Side-chain replacements in an antibody Fv against a putative pterin-4-alpha-carbinolamine dehydratase

The target was a putative pterin-4-alpha-carbinolamine dehydratase from bacteria.

Target sequence: MSDILSRDEIDDALGKLEGWHHFPDEPSIKKSFEFKSFVRAFGFMSQVALLAEKQNHHPDWSNSYNKLQISLSSHDVNAITTRDIRLATSIEKLPR

Starting Fv: VH: QITLKESGPTLVKPTQTLTLTCTFSGFPLNDVLVGVSWIRQPPGKALEWLASIFKFDRKRYNPSLKSRLTVTKDTSKNQVVLTMTNMDPVDTATYYCARLDEDWFDYWGQGTLVTVSS VL: DIQMTQSPSSLSTSVGDRVTITCRASQDIGSILAWYQQKPGKAPKLLIYDASNLESGVASRFSGSGSGTDFTFTISSLQPEDVATYFCQQGRRSSATFGQGTKLEIK

Co-folded model of the target and the binder:
């Protein structure tokens, strides 16, 4: 079972991750991305998919043309865990 | 470079409480994914994870030993302290502290042998 | 509670031989498995993390594979300095469980 993070731990982690947010009513962290084109958005999603499969932790996400919203949550515990922070951190290292 | 070193008594009598200190350097506990852990190894036997402590005092304990274990830290001294109550001869082991990077122990101390006998 | 069953318990082979050690988890652990080397009187050394990723500074003759419940550790060509005990570790469940180890010796 992944380690459930406290509010202070989530805030600390998000302070190091530009543009990721935690909303009080939701057990998830989210970031919105916008790209120059659909092809760039889909290319970025493909790289995120490889990270997710490697880490065995997969996002909830939506894409409309050049816009992408990524939501990370640990559904088995309905909370934000260390796995969510790891994947978000890896996503931020991807080139755009 | 990353180092960890265990210190404390090498001989403890049955029923006494063991207190071990891990002094570490070369990394801060400033990432919620990084912890300091205690693992023991009885002579000739498998390793057994005991406890981990992270930033903001998040703690995890081996469920089979949880009632006997307490882990604390002093980040100003780069120290993590393990307390294990009601020691028994079966608890004779080498005790290691190690850095936990998410799910694996990437740096280990040299270990300290603790013998529990009368 | 996840048990790790490792085989063989000991192995004696020749320099240059291919060595294979297996580890089985009692439950699906994805790829969250590490392999360690421990020489007598020394602390364990991390060789492979996340089932197949080689730790920095570790020789390329070491490799790992598998996912789910069945995992394999391989030394492609055994060297004299590889005499040690090898063990696996799962980390999926907010806890760590280690295999009992495989003692590797040279004939």
């Amino acid at each position: 079972m992944s380690d459930i993070l406290s509010r202070d731990e989530i805030d600390d982690a998000l302070g190091k991750l530009e543009g990721w947010h935690h909303f009080p009513d939701e057990p998830s962290i989210k970031k919105s991305f916008e790209f120059k084109s659909f092809v760039r958005a889909f290319g970025f999603m493909s790289q995120v998919a490889l990270l997710a499969e490697k880490q065995n932790h997969h996002p909830d996400w939506s894409n409309s043309y050049n816009k992408l919203q990524i939501s990370l949550s640990s559904h088995d515990v309905n909370a934000i865990t260390t796995r969510d922070i790891r994947l978000a951190t890896s996503i931020e290292k991807l080139p755009r | 470079q990353i180092t960890l070193k265990e210190s404390g008594p090498t001989l403890v009598k049955p029923t006494q409480t063991l207190t071990l200190t891990c002094t570490f350097s070369g990394f801060p506990l400033n990432d919620v994914l990084v912890g300091v852990s205690w693992i023991r190894q009885p002579p000739g036997k498998a390793l057994e994870w005991l406890a981990s402590i992270f930033k903001f005092d998040r703690k995890r304990y081996n469920p089979s030993l949880k009632s006997r274990l307490t882990v604390t830290k002093d980040t100003s001294k780069n120290q993590v302290v393990l307390t294990m109550t009601n020691m028994d001869p079966v608890d004779t082991a080498t005790y290691y502290c190690a850095r936990l990077d998410e799910d694996w122990f990437d740096y280990w101390g040299q270990g300290t042998l603790v013998t529990v006998s009368s | 509670d996840i048990q790790m069953t490792q085989s063989p318990s000991s192995l004696s082979t020749s320099v240059g031989d291919r060595v294979t050690i297996t580890c089985r988890a009692s439950q699906d652990i994805g790829s969250i498995l590490a392999w360690y080397q421990q020489k007598p009187g020394k602390a364990p050394k991390l060789l492979i993390y996340d089932a197949s990723n080689l730790e920095s500074g570790v020789a390329s003759r070491f490799s790992g594979s598998g996912s789910g419940t069945d995992f394999t550790f391989t030394i492609s060509s055994l060297q004299p300095e590889d005499v040690a005990t090898y063990f696996c570790q799962q980390g999926r469940r907010s806890s760590a469980t280690f295999g009992q180890g495989t003692k590797l010796e040279i004939k």

The site had an acidic side (Asp3, Asp8, Glu9, Asp12), initially facing CDR-H2, and a helix bearing Arg83 and Arg86, facing CDR-H3. Binder residues carry the prefix H: (heavy) or L: (light) and are numbered sequentially along each chain; target residues have no prefix. All structures and outcomes were computed, not measured. Each variant was made from the best design so far, the incumbent, and compared with it.

1. L:Asn53 to Ala shortened a CDR-L2 residue that grazed Lys54. Compared with the incumbent, the variant was predicted to preserve affinity, and it was not kept. Alanine made no steady contact, and the H:Asp103 salt bridge to Arg83 and the L:Ser94 hydrogen bond to Asp3 lapsed. The amide apparently contributed little.

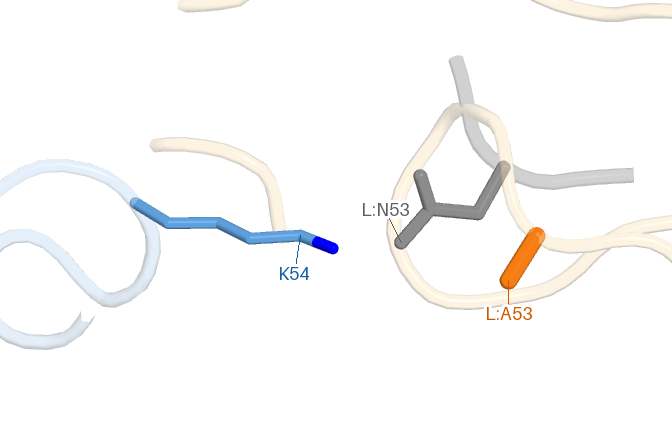
L:Asn53 to Ala beside Lys54, with the old side chain gray, the new one orange and target residues blue. Only one of the repeated predictions is pictured each time, with dashes for its possible hydrogen bonds; the description keeps to bonds found in a majority of the models.

2. H:Phe56 to Tyr was paired with L:Ile32 to Tyr. The CDR-H2 phenylalanine had rested on Asp8, Glu9 and Asp12, the CDR-L1 isoleucine on Arg83. In predicted binding, the advantage went to the incumbent. No reliable pose emerged. A hydroxyl crowded among carboxylates may have been costly, but the replacements were not separated.

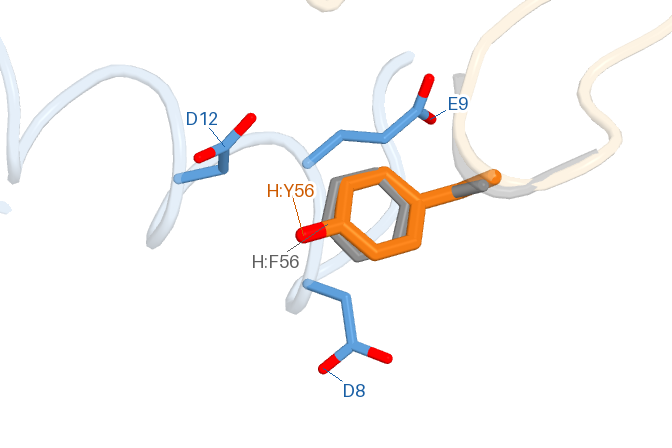
H:Phe56 to Tyr with Asp8, Glu9 and Asp12.

3. L:Arg92 to Tyr changed a CDR-L3 residue in light contact with Ser2, Asn56 and Arg83. When it was introduced, modelled binding improved, and the variant became the incumbent. Tyrosine only brushed Met1, so new contacts did not explain the gain. Removing a positive charge near Arg83 may have helped.

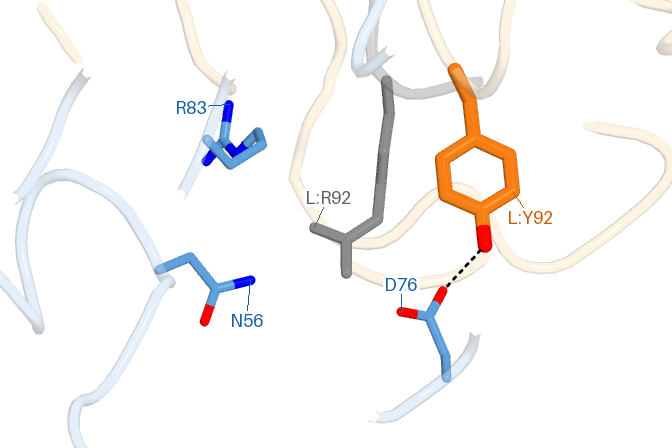
L:Arg92 to Tyr with Asn56, Asp76 and Arg83.

4. L:Ile32 to Tyr came with L:Ser95 to Tyr in CDR-L3; the old residues had just reached Arg83 and Met1, respectively. I called the pair a predicted winner for binding, and both were carried forward. L:Tyr32 lay against Gln55, Arg83 and Arg86, hydrogen bonding to both arginines and the Gln55 backbone, while L:Tyr95 only grazed Met1. The CDR-L3 backbone gained hydrogen bonds to Arg83 and Ser2, although L:Arg93 lost a salt bridge to Asp76. The contacts pointed toward L:Tyr32, but this variant could not divide the credit.

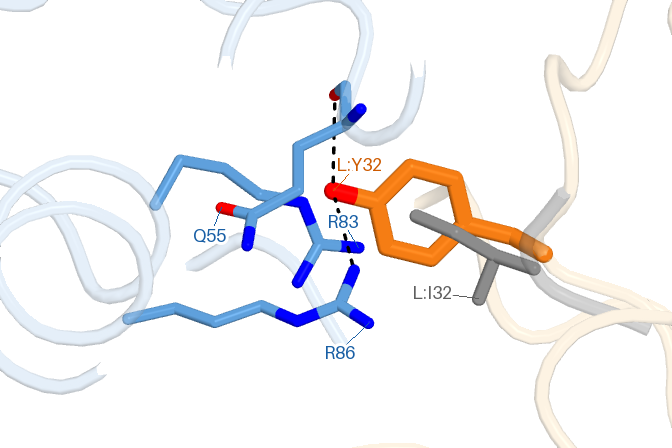
L:Ile32 to Tyr with Gln55, Arg83 and Arg86.

5. H:Arg58 to Phe replaced a CDR-H2 residue that touched Leu5 and formed salt bridges with Asp3 and Glu9. Predicted affinity sank far below the incumbent's. The variant could not be placed with confidence, plausibly because a neutral ring could not pair with either carboxylate.

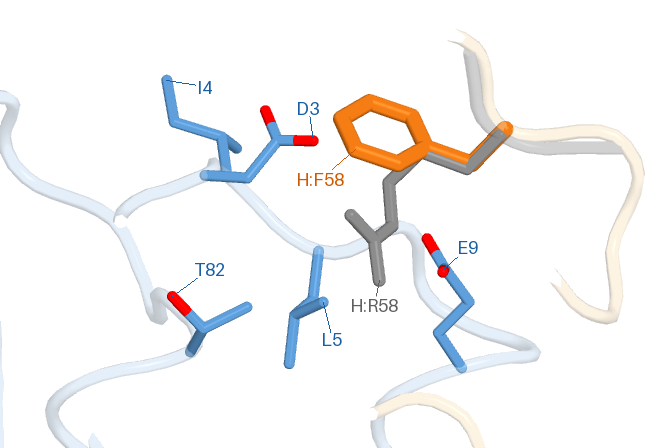
H:Arg58 to Phe, overlaid on the incumbent's pose, with Asp3, Leu5 and Glu9.

6. L:Tyr92 to Val altered a residue that now hydrogen bonded to Asn56 and, through its backbone, to Arg83. It was predicted to reduce affinity sharply relative to the incumbent. Valine only skimmed Met1 and Arg83. L:Ser94 gained a hydrogen bond to Asp3, but H:Trp49 and H:Glu102 lost Met1, and L:Tyr32 lost its bond to Arg86. The short, branched side chain probably unsettled neighboring loops.

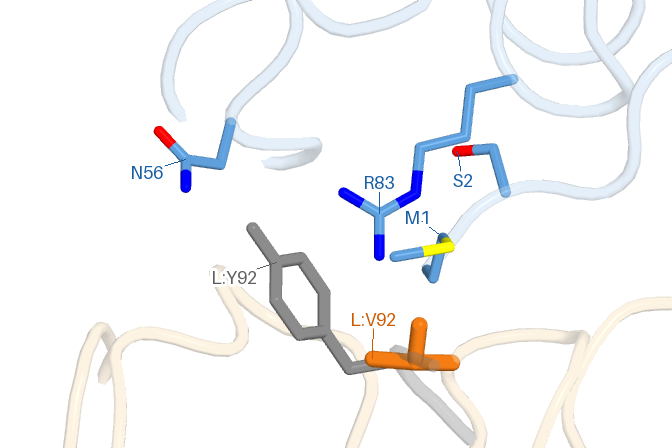
L:Tyr92 to Val with Met1, Ser2, Asn56 and Arg83.

7. H:Asp31 to Asn neutralized a CDR-H1 residue at the edge of Lys16. Computed binding was a tie, and the incumbent stayed. Asparagine was equally peripheral, suggesting that the charge mattered little. Elsewhere H:Glu102 settled against Arg86, while light-chain hydrogen bonds to Lys54 and Ser2 disappeared.

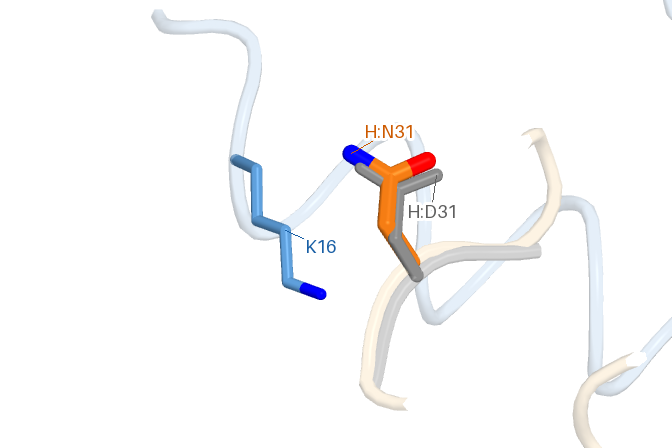
H:Asp31 to Asn beside Lys16.

8. L:Tyr32 to Ile was combined with L:Ser94 to Gly. The tyrosine had bonded to Gln55, Arg83 and Arg86; the CDR-L3 serine had brushed Met1 and Ser2. When both entered the incumbent, predicted binding declined steeply, and no dependable pose was found. Lost hydrogen bonds and a looser loop could each have contributed.

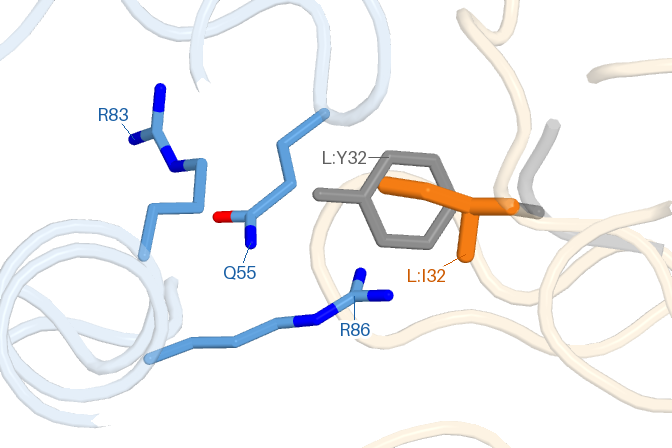
L:Tyr32 to Ile with Gln55, Arg83 and Arg86.

9. L:Ser52 to Asp changed a CDR-L2 residue that scarcely reached Lys54. I judged it a winner for modelled binding, and it was kept. Aspartate formed a salt bridge with Lys54, and the L:Asp50 backbone gained a hydrogen bond to the same lysine. L:Ser31 lost its packing there, while H:Glu102 gained packing against Arg86. Charge pairing was the likely benefit.

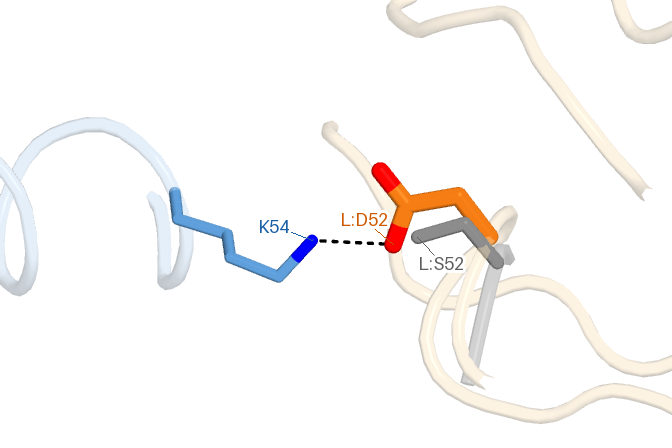
L:Ser52 to Asp beside Lys54.

10. L:Tyr32 to Ile was tested alone, replacing the ring that engaged Gln55, Arg83 and Arg86. Expected affinity fell below the incumbent's. Isoleucine retained only packing against Gln55. L:Ser31 gained packing and a backbone hydrogen bond with Lys54, apparently too little to offset the lost arginine contacts.

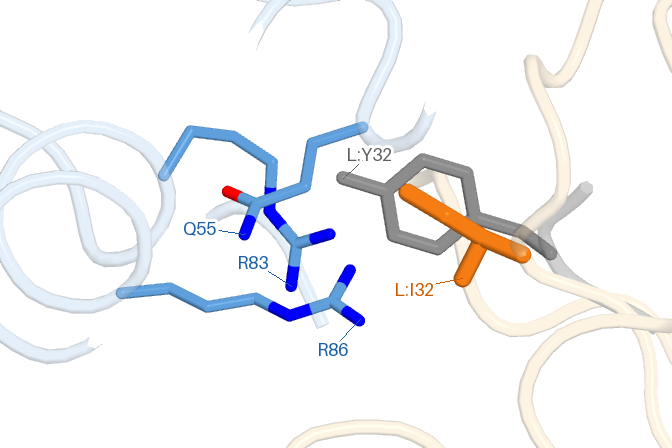
L:Tyr32 to Ile beside Gln55, Arg83 and Arg86.

11. L:Asn53 to Asp revisited the CDR-L2 amide that grazed Lys54. Compared with the incumbent, it was predicted to enhance affinity, and it was carried forward. The aspartate joined L:Asp52 in forming a salt bridge with Lys54. Since alanine had earlier made no difference here, the negative charge probably supplied the gain.

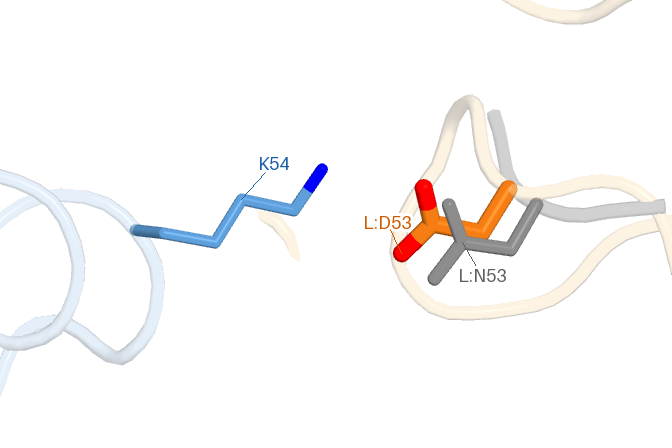
L:Asn53 to Asp beside Lys54.

12. L:Ser94 to Gly accompanied L:Tyr95 to Phe. Both old residues had lightly touched Met1, and the serine also Ser2. In predicted binding, the incumbent held a large advantage. Glycine grazed Asp3 and phenylalanine packed against Met1. Despite added contacts with Leu5, Lys54 and Arg86, H:Trp49 and H:Glu102 lost Met1, and H:Arg58 lost its packing against Asp3. The fit around the target's N-terminus may have suffered from either replacement.

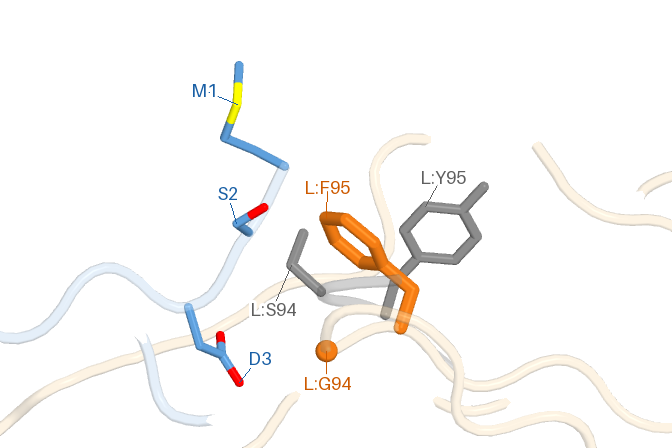
L:Ser94 to Gly and L:Tyr95 to Phe with Met1, Ser2 and Asp3.

13. L:Tyr32 to Ile was repeated with L:Asp53 present, the tyrosine having kept its bonds to Gln55, Arg83 and Arg86. When it was introduced, computed binding declined greatly, and the incumbent stayed. Isoleucine again met only Gln55, and L:Ser31 again bonded to the Lys54 backbone. This time L:Gly91 and L:Tyr92 also lost their backbone bonds to Arg83, which may explain the larger penalty.

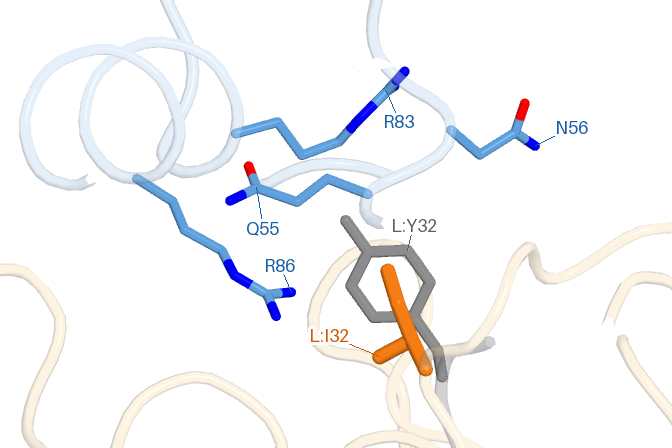
L:Tyr32 to Ile with Gln55, Asn56, Arg83 and Arg86.

14. L:Ser31 to Ala removed the hydroxyl from a CDR-L1 residue resting against Lys54. I called it neutral for predicted binding, and it was not retained. Alanine made the same contact, so the hydroxyl seemed dispensable.

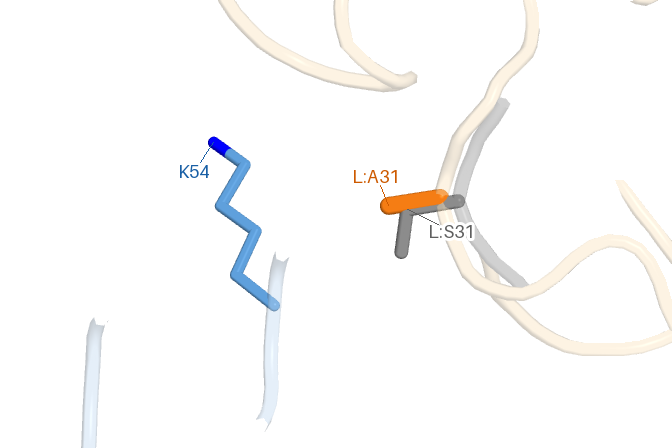
L:Ser31 to Ala beside Lys54.

15. L:Ser31 to Gly was paired with L:Tyr32 to Ile. The serine had rested against Lys54, and the tyrosine had bonded to Gln55, Arg83 and Arg86. Predicted affinity rose above the incumbent's, and both were kept. Glycine formed a backbone-to-backbone hydrogen bond with Lys54, and isoleucine lay against Gln55. H:Arg58 gained packing with Leu5, H:Trp104 with Arg86, and L:Tyr92 with Asn56, though that tyrosine lost its backbone bond to Arg83. Only the glycine distinguished this design from variant 13, which also had the Lys54 backbone bond. Glycine's small size or backbone freedom may therefore have let the wider interface settle closer.

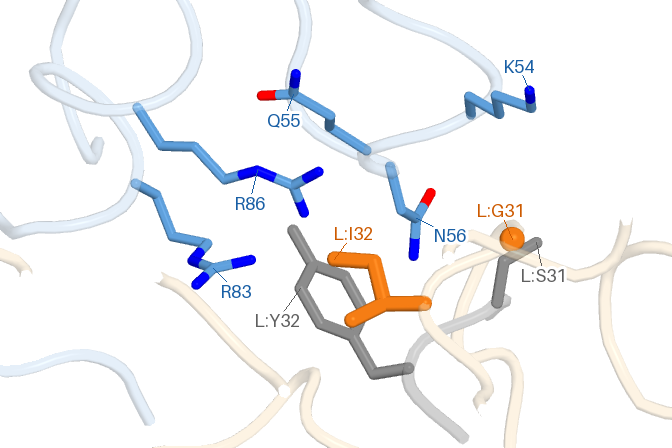
L:Ser31 to Gly and L:Tyr32 to Ile with Lys54, Gln55, Asn56, Arg83 and Arg86.

16. L:Ser94 to Trp enlarged a residue that brushed Met1 and Ser2. The advantage in modelled binding went to the incumbent. Tryptophan lay against Met1 and hydrogen bonded to its backbone, but H:Trp104 lost Arg86. The bulky ring may have gained local contact at the expense of the overall fit.

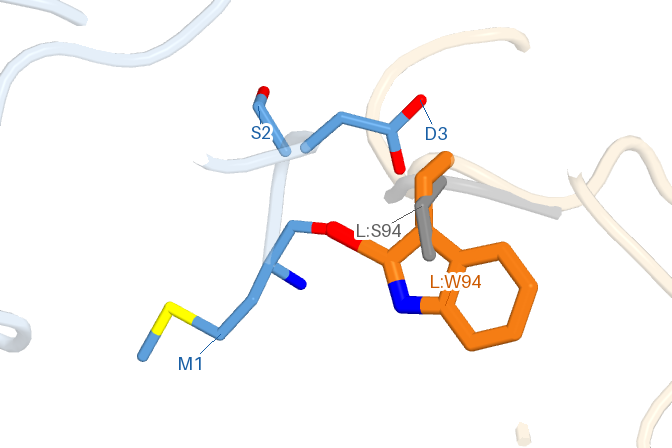
L:Ser94 to Trp with Met1, Ser2 and Asp3.

17. L:Ile29 to His changed a CDR-L1 residue in marginal contact with Asn56. Expected affinity dropped far below the incumbent's, and the pose was uncertain. This position commonly anchors CDR-L1 in the domain's hydrophobic core, so a polar ring may have distorted the loop.

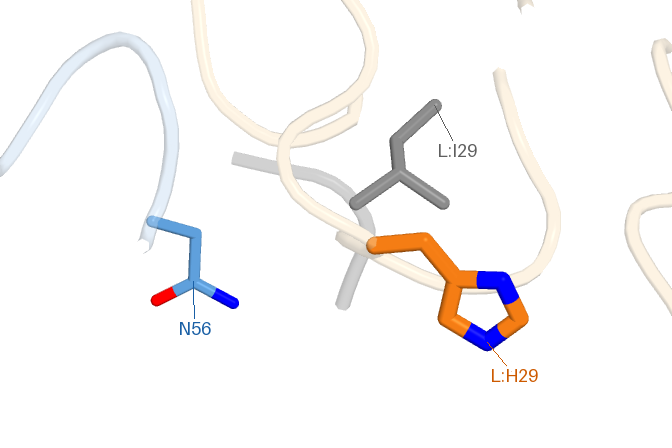
L:Ile29 to His beside Asn56.

The best design was variant 15, with a confidently modelled interface and predicted binding far better than the start's. It carried L:Gly31, L:Asp52, L:Asp53, L:Tyr92 and L:Tyr95, with L:Ile32 restored and the heavy chain unchanged.

Final Fv: VH: QITLKESGPTLVKPTQTLTLTCTFSGFPLNDVLVGVSWIRQPPGKALEWLASIFKFDRKRYNPSLKSRLTVTKDTSKNQVVLTMTNMDPVDTATYYCARLDEDWFDYWGQGTLVTVSS VL: DIQMTQSPSSLSTSVGDRVTITCRASQDIGGILAWYQQKPGKAPKLLIYDADDLESGVASRFSGSGSGTDFTFTISSLQPEDVATYFCQQGYRSYATFGQGTKLEIK

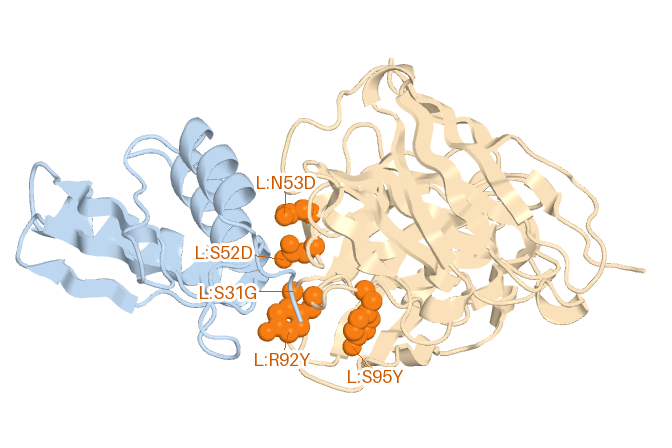
The final complex, with the target pale blue, the binder pale orange and side chains that differ from the start as orange spheres.

For this target, the predictions favored matching each charged patch. H:Lys55, H:Arg58 and H:Arg60 supplied positive charge to the acidic side, H:Glu102, H:Asp103 and L:Asp50 met the arginine patch, and L:Asp52 and L:Asp53 paired with Lys54. Nonpolar packing came from H:Val32, H:Leu33, H:Phe56 and H:Trp104, although most heavy-chain positions went untested. Tyrosine was preferred at L:92, beside Asn56. Position L:32 depended on its neighbor: tyrosine was favored next to L:Ser31, yet isoleucine next to L:Gly31 ranked higher still, and glycine with tyrosine was not tried. The predictions argued against phenylalanine at H:58, valine at L:92, tryptophan at L:94 and histidine at L:29. Glycine at L:94, phenylalanine at L:95 and tyrosine at H:56 were also suspect, but were seen only in paired replacements.